Scientist: The target is UPF0292 protein Arcpr_1116 from Archaeoglobales: MINYGDFIKALEELIERARDGAVVLVEGRRDVKALRELGVEGKILPISNIPRAKLIELVEGDVIILTDWDEKGERLKREIFEKLLSNGVVADVSIRRKIFSAVNVTEVEDLAKLVFKLHTHPRPL

The starting nanobody, numbered sequentially along the chain, is: QVQLVESGGGLVQPGRSLRLSCAASGYRFSNVPAAWYRQAPGKQRELVASISGTGTTIYADSVKGRFTISRDNGKNTVYLQMNSLKPEDTAVYYCNVLGSDYWGQGTQVTVSS

All structures and binding outcomes here are computational predictions, and none has been measured.

What does I58Q+G99L do in the first round?

Colleague: It outperforms the start in silico by a wide margin and becomes the running best. In CDR2, Ile58 lay against the target's Phe116, whereas Gln58 hydrogen-bonds to that residue's backbone. In CDR3, Gly99 only grazed target His119. Leu99 nestles among Ile8, Val115, Leu118, His119 and Arg123, with a backbone hydrogen bond to Arg123. Filling that largely nonpolar patch plausibly helps, though neither substitution is tested alone.

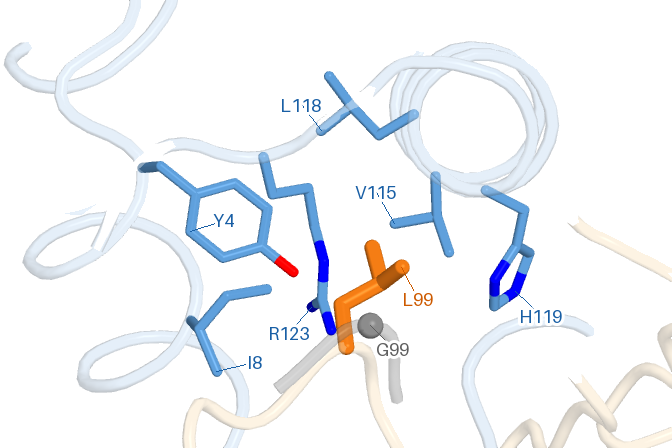
G99L, with the old side chain in gray, the new one in orange, and target residues including Ile8, Val115, Leu118, His119 and Arg123 in blue. These views use one predicted model apiece and draw its polar contacts as dashes; some don't hold up in repeat predictions, and the text doesn't count them.

Scientist: What about S30T+N96L on top of that?

Colleague: That is a far poorer predicted binder, so it is dropped. Thr30 in CDR1 keeps serine's backbone hydrogen bond to target Arg19, and position 96 in CDR3 only skims Arg123 either way. The losses lie elsewhere, including the hydrogen bonds from binder Tyr37 to target His119 and from Gln58 to the Phe116 backbone, which suggests an indirect disturbance.

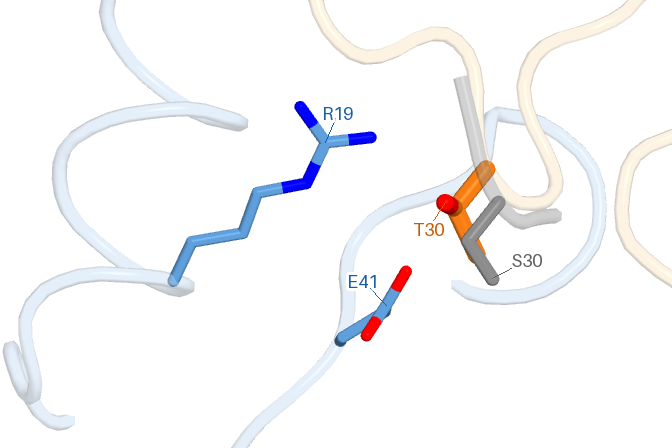
S30T beside target Arg19 and Glu41.

Scientist: How does P33I+L99E fare?

Colleague: It underperforms badly in silico. Pro33 in CDR1 rested on target Leu38, and Leu99 filled the patch around Ile8 and Val115, but the variant has no reliably predicted placement. Burying glutamate's charge there would probably be costly, although the proline substitution may also contribute.

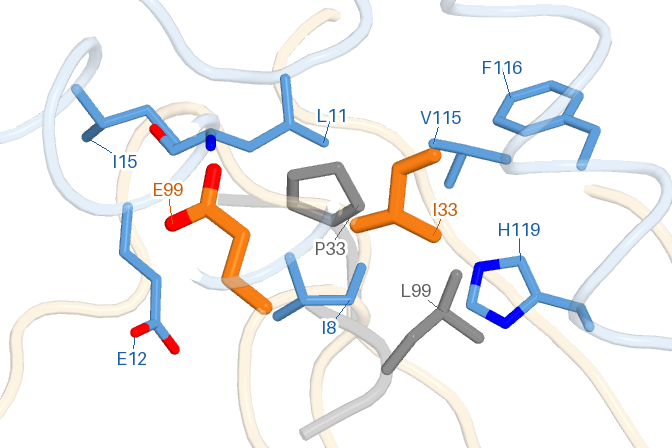
L99E and P33I laid onto the earlier design's pose, near target Ile8, Ile15, Val115 and His119.

Scientist: And R28Y+L98Y?

Colleague: The pair is a much poorer predicted binder than the running best. In CDR1, Arg28 lay along target Arg19 and bonded to it through the backbone, while Tyr28 finds no lasting partner. In CDR3, Leu98 touched target Leu11, Glu12 and Ile15. Tyr98 instead meets Ile8, Leu11, Val115 and His119 and forms a backbone hydrogen bond with Tyr4. Binder Gln58 also loses its bond to Phe116, so the ring's new contacts may come at the expense of existing ones.

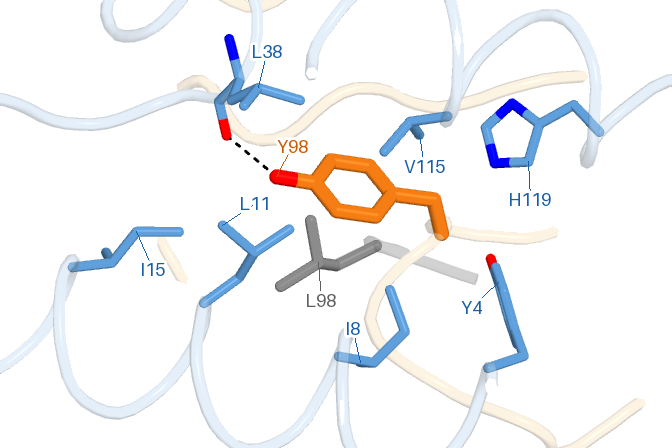
L98Y among target Tyr4, Ile8, Leu11, Ile15, Val115 and His119.

Scientist: What happens with T54V alone?

Colleague: It performs about the same in silico and isn't kept. Thr54 in CDR2 sits against target Arg36 and Glu37 and hydrogen-bonds to Glu37. Valine, similar in shape but without the hydroxyl, keeps the contact and loses the bond, which therefore seems dispensable.

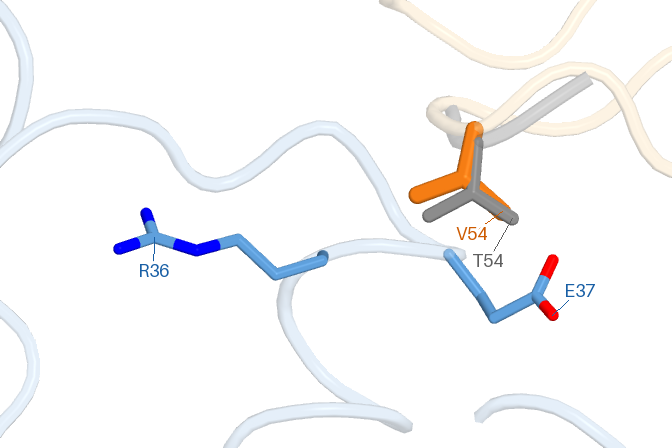
T54V next to target Arg36 and Glu37.

Scientist: And next door, G53A?

Colleague: This is a better predicted binder and the new running best. Ala53 keeps glycine's backbone-to-backbone hydrogen bond with target Glu37 and now also leans against that residue. The methyl may fill a small gap or steady CDR2. CDR1 shifts too: Arg28 gains a salt bridge to target Glu16 and Phe29 meets Ile15 and Glu16, while Ser30 loses its bond to Arg19.

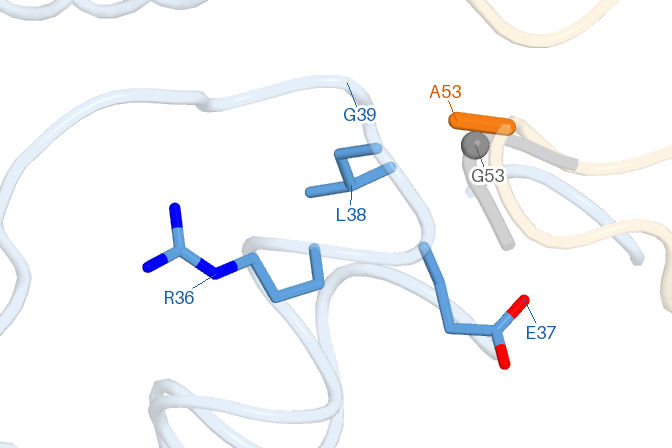
G53A alongside target Arg36, Glu37, Leu38 and Gly39.

Scientist: Where does N31F+D101S land?

Colleague: It underperforms the running best in silico. Position 31 in CDR1 only brushes target Gly39 and Glu41, as either asparagine or phenylalanine. Asp101 in CDR3 had a salt bridge with target Arg123, which neutral serine cannot replace. That loss is the likelier cause, though the pair leaves it unproven.

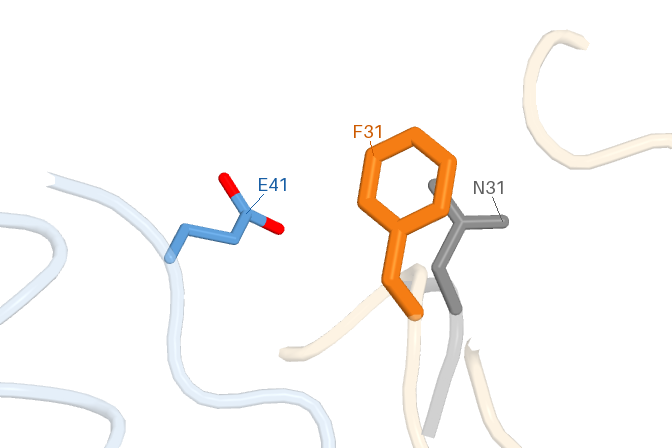
N31F near target Glu41.

Scientist: What comes of A35T+S52H?

Colleague: A far poorer predicted binder, with no dependable docked arrangement. Ala35 in CDR1 sat against target His119, while Ser52 in CDR2 hydrogen-bonded to Glu37 and touched Phe116. Both replacements are larger, so crowding at either site is a reasonable guess.

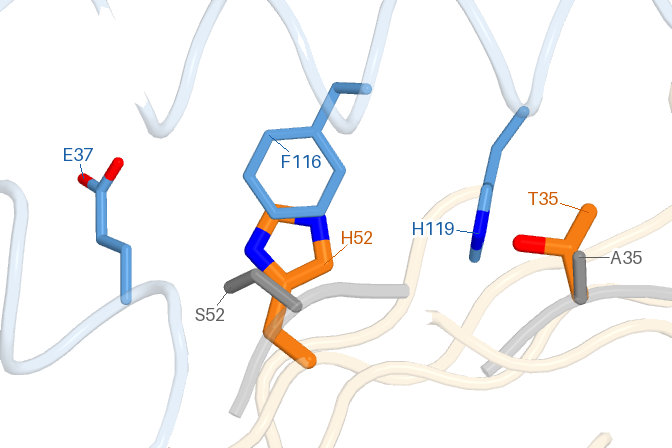
S52H and A35T with target Glu37, Phe116 and His119.

Scientist: How about F29L?

Colleague: In silico, it underperforms. Phe29 in CDR1 spreads across the target helix at Glu12, Ile15, Glu16 and Arg19, whereas leucine reaches only Glu12 and Ile15. Binder Ser30 regains its bond to Arg19, apparently without making up for the change.

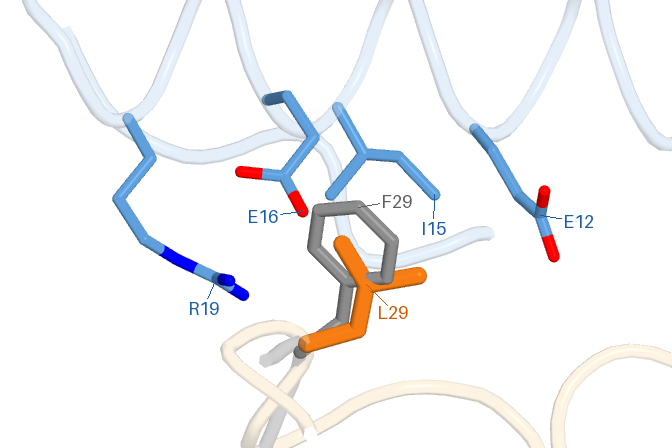
F29L facing target Glu12, Ile15, Glu16 and Arg19.

Scientist: What does T56Y do?

Colleague: It makes a poorer predicted binder. Thr56 in CDR2 hydrogen-bonds to target Glu37 while touching Phe116. Tyrosine lies against Glu37 but gives up both of those interactions, probably because its hydroxyl sits much farther from the backbone.

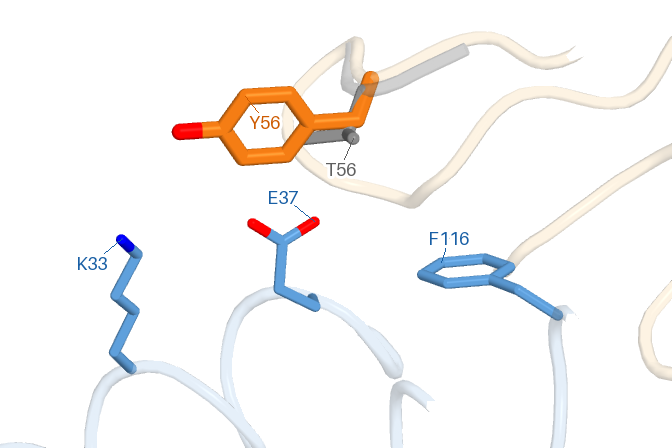
T56Y near target Lys33, Glu37 and Phe116.

Scientist: And S30N+P33S, both in CDR1?

Colleague: Together they underperform heavily in silico. Ser30 had no stable contact in the running best, and asparagine merely grazes target Arg19. Ser33 trades proline's contact with target Leu38 for a hydrogen bond to His119, and binder Ser52 no longer rests against Glu37. A new polar bond may be little compensation for proline's nonpolar fit and rigidity.

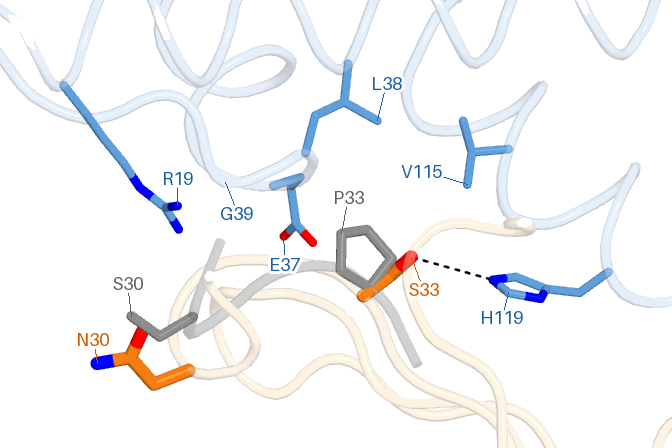
P33S and S30N with target Arg19, Glu37, Leu38 and His119.

Scientist: What is the result of F29M+T54Q?

Colleague: It is a comparable predicted binder, so the running best stays. Met29 loses the ring's contacts with the target helix, while binder Val32 and Leu98 pick up Ile15. Gln54 remains against target Arg36 and Glu37, exchanging threonine's bond to Glu37 for one to the Arg36 backbone. These gains may offset the loss, so Phe29 doesn't look indispensable.

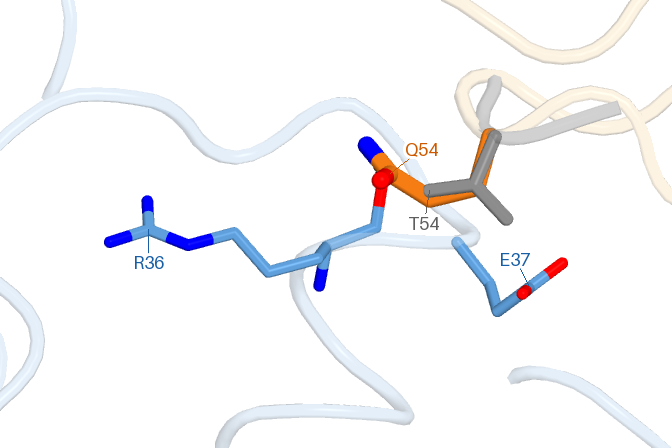
T54Q beside target Arg36 and Glu37.

Scientist: What about A53E?

Colleague: It drastically underperforms in silico. Ala53 sat close against target Glu37, backbone bonded to backbone, and with glutamate the complex cannot be placed with any certainty. A site that suits a methyl may be too tight for a long side chain, especially one sharing Glu37's charge.

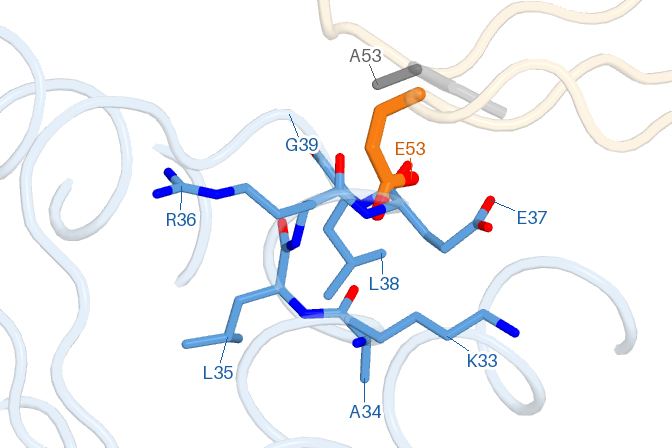
A53E laid onto the earlier design's pose, by target Arg36, Glu37 and Leu38.

Scientist: How does F29D+P33L compare?

Colleague: It is a much poorer predicted binder. Asp29 gives up the ring's helix contacts, only skimming target Arg19, and may be repelled by Glu12 and Glu16. Leu33 leaves target Leu38 for Val115, Phe116 and His119, and binder Ser50 loses touch with His119. Either substitution could be responsible.

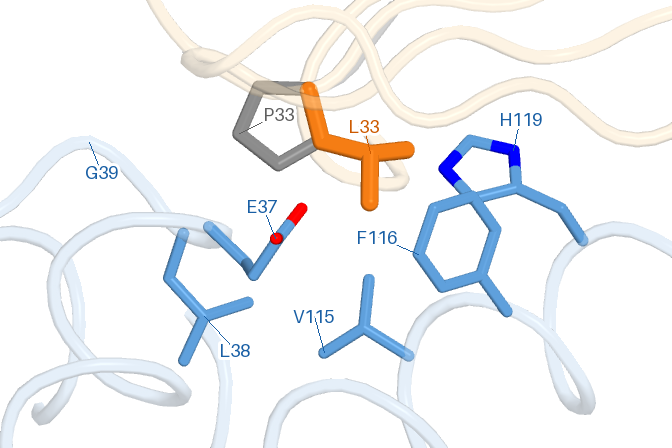
P33L among target Leu38, Val115, Phe116 and His119.

Scientist: And F29L+D101L?

Colleague: That underperforms sharply in silico, and no trustworthy binding geometry emerges. It removes both the ring that lay along the target helix and the charge that paired with target Arg123. F29L alone cost less on this same design, which suggests that replacing Asp101 with leucine adds to the damage.

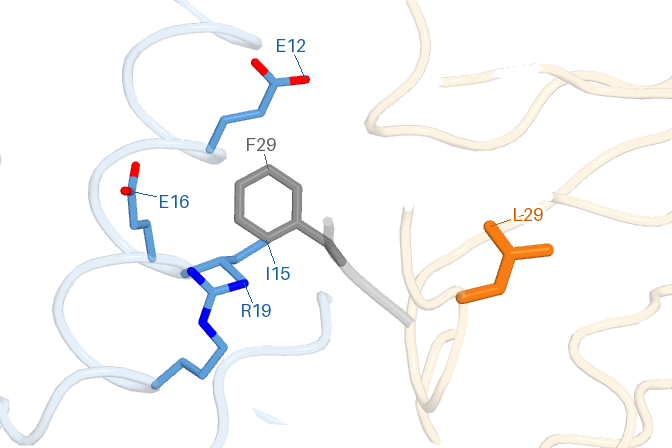
F29L laid onto the earlier design's pose, with target Glu12, Ile15, Glu16 and Arg19.

Scientist: What does S30R+T54V give?

Colleague: It outperforms the running best in silico and takes its place. Unlike the uninvolved Ser30, Arg30 makes a backbone hydrogen bond to target Arg19, despite their like charges. Val54 again keeps contact with Arg36 and Glu37 without threonine's bond. CDR1 rearranges: Tyr27 gains hydrogen bonds with target Arg19 and Asp20, while Arg28 loses its bond to Arg19 and Phe29 leaves Ile15 and Glu16. Since T54V was neutral earlier, S30R is the likelier driver, though that comparison predates Ala53.

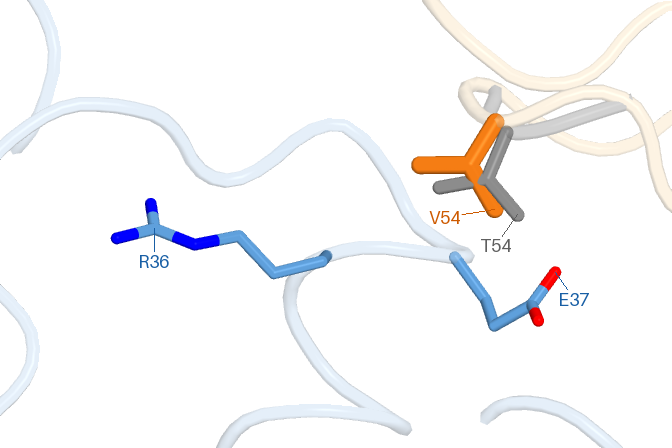
T54V against target Arg36 and Glu37.

Scientist: What follows from V32Y+T56P?

Colleague: A far poorer predicted binder. In CDR1, Tyr32 keeps valine's contact with target Ile15 and adds Glu12, but binder Arg28 loses its salt bridge to Glu12 and Tyr27 its bond to Asp20. Pro56 lacks threonine's hydroxyl and hardly reaches target Glu37, and binder Ser52 loses its bond there too. Either loop's disruption could account for the drop.

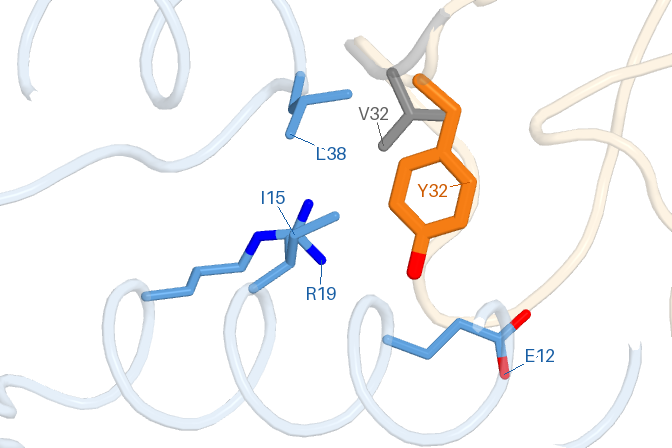
V32Y near target Glu12, Ile15, Arg19 and Leu38.

Scientist: And P33I by itself?

Colleague: It underperforms by a large margin in silico. Isoleucine keeps proline's contact with target Leu38 and adds Glu37, Val115 and His119, yet binder Tyr27 loses its bond to Asp20 and Ser50 leaves His119. Touching more residues doesn't help here. Proline probably holds CDR1 in a shape that the other side chains tried cannot maintain.

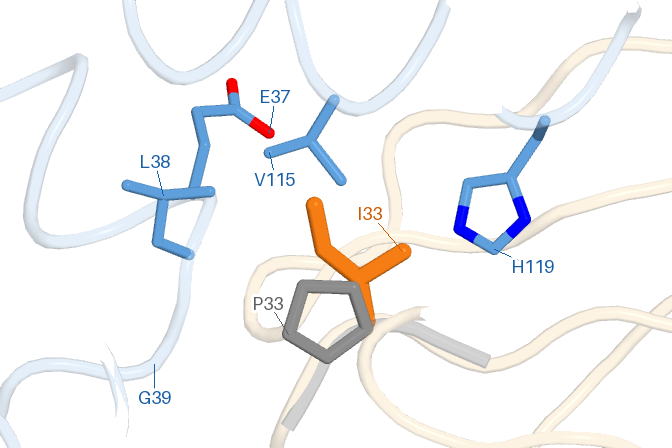
P33I surrounded by target Glu37, Leu38, Val115 and His119.

Scientist: Which design is best overall, and what does this target want?

Colleague: The best carries S30R+G53A+T54V+I58Q+G99L and is a far better predicted binder than the start, with a confidently modelled interface: QVQLVESGGGLVQPGRSLRLSCAASGYRFRNVPAAWYRQAPGKQRELVASISAVGTTQYADSVKGRFTISRDNGKNTVYLQMNSLKPEDTAVYYCNVLLSDYWGQGTQVTVSS

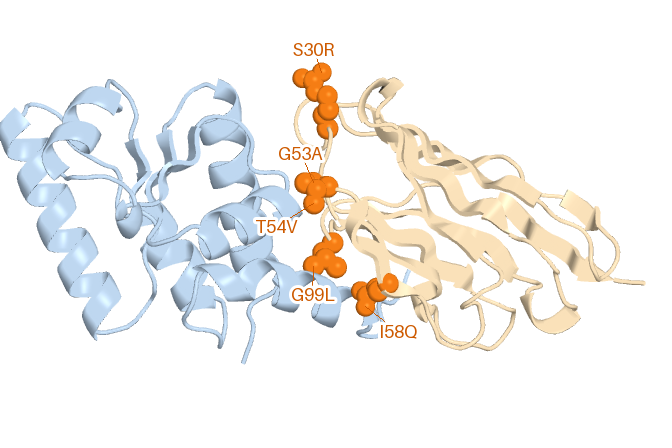
The whole final complex, with the target in pale blue, the binder in pale orange and side chains that differ from the start as orange spheres.

Colleague: The predictions favor a nonpolar leucine at binder position 99, in the patch formed by target Ile8, Val115, Leu118 and His119, together with Gln58 bonding to the Phe116 backbone. Binder Ala35, Ser50 and the framework residues Tyr37 and Leu47 surround His119.

Around target Glu37, they favor small CDR2 side chains: hydroxyls at 52 and 56 and alanine at 53. Position 54 is more forgiving, accepting threonine, valine and apparently glutamine.

In CDR1, they favor Pro33 against target Leu38, with Tyr27, Arg28 and Arg30 engaging the helix from Glu12 to Asp20, and phenylalanine over leucine at 29. Asp101 is probably worth keeping, although its salt bridge to Arg123 is not evident in the final model.

They disfavor replacing Pro33 or putting glutamate at 53 or tyrosine at 56. With less certainty, because those substitutions came in pairs, they also disfavor acidic side chains at 29 or 99 and extra bulk at 32, 35, 52 or 98.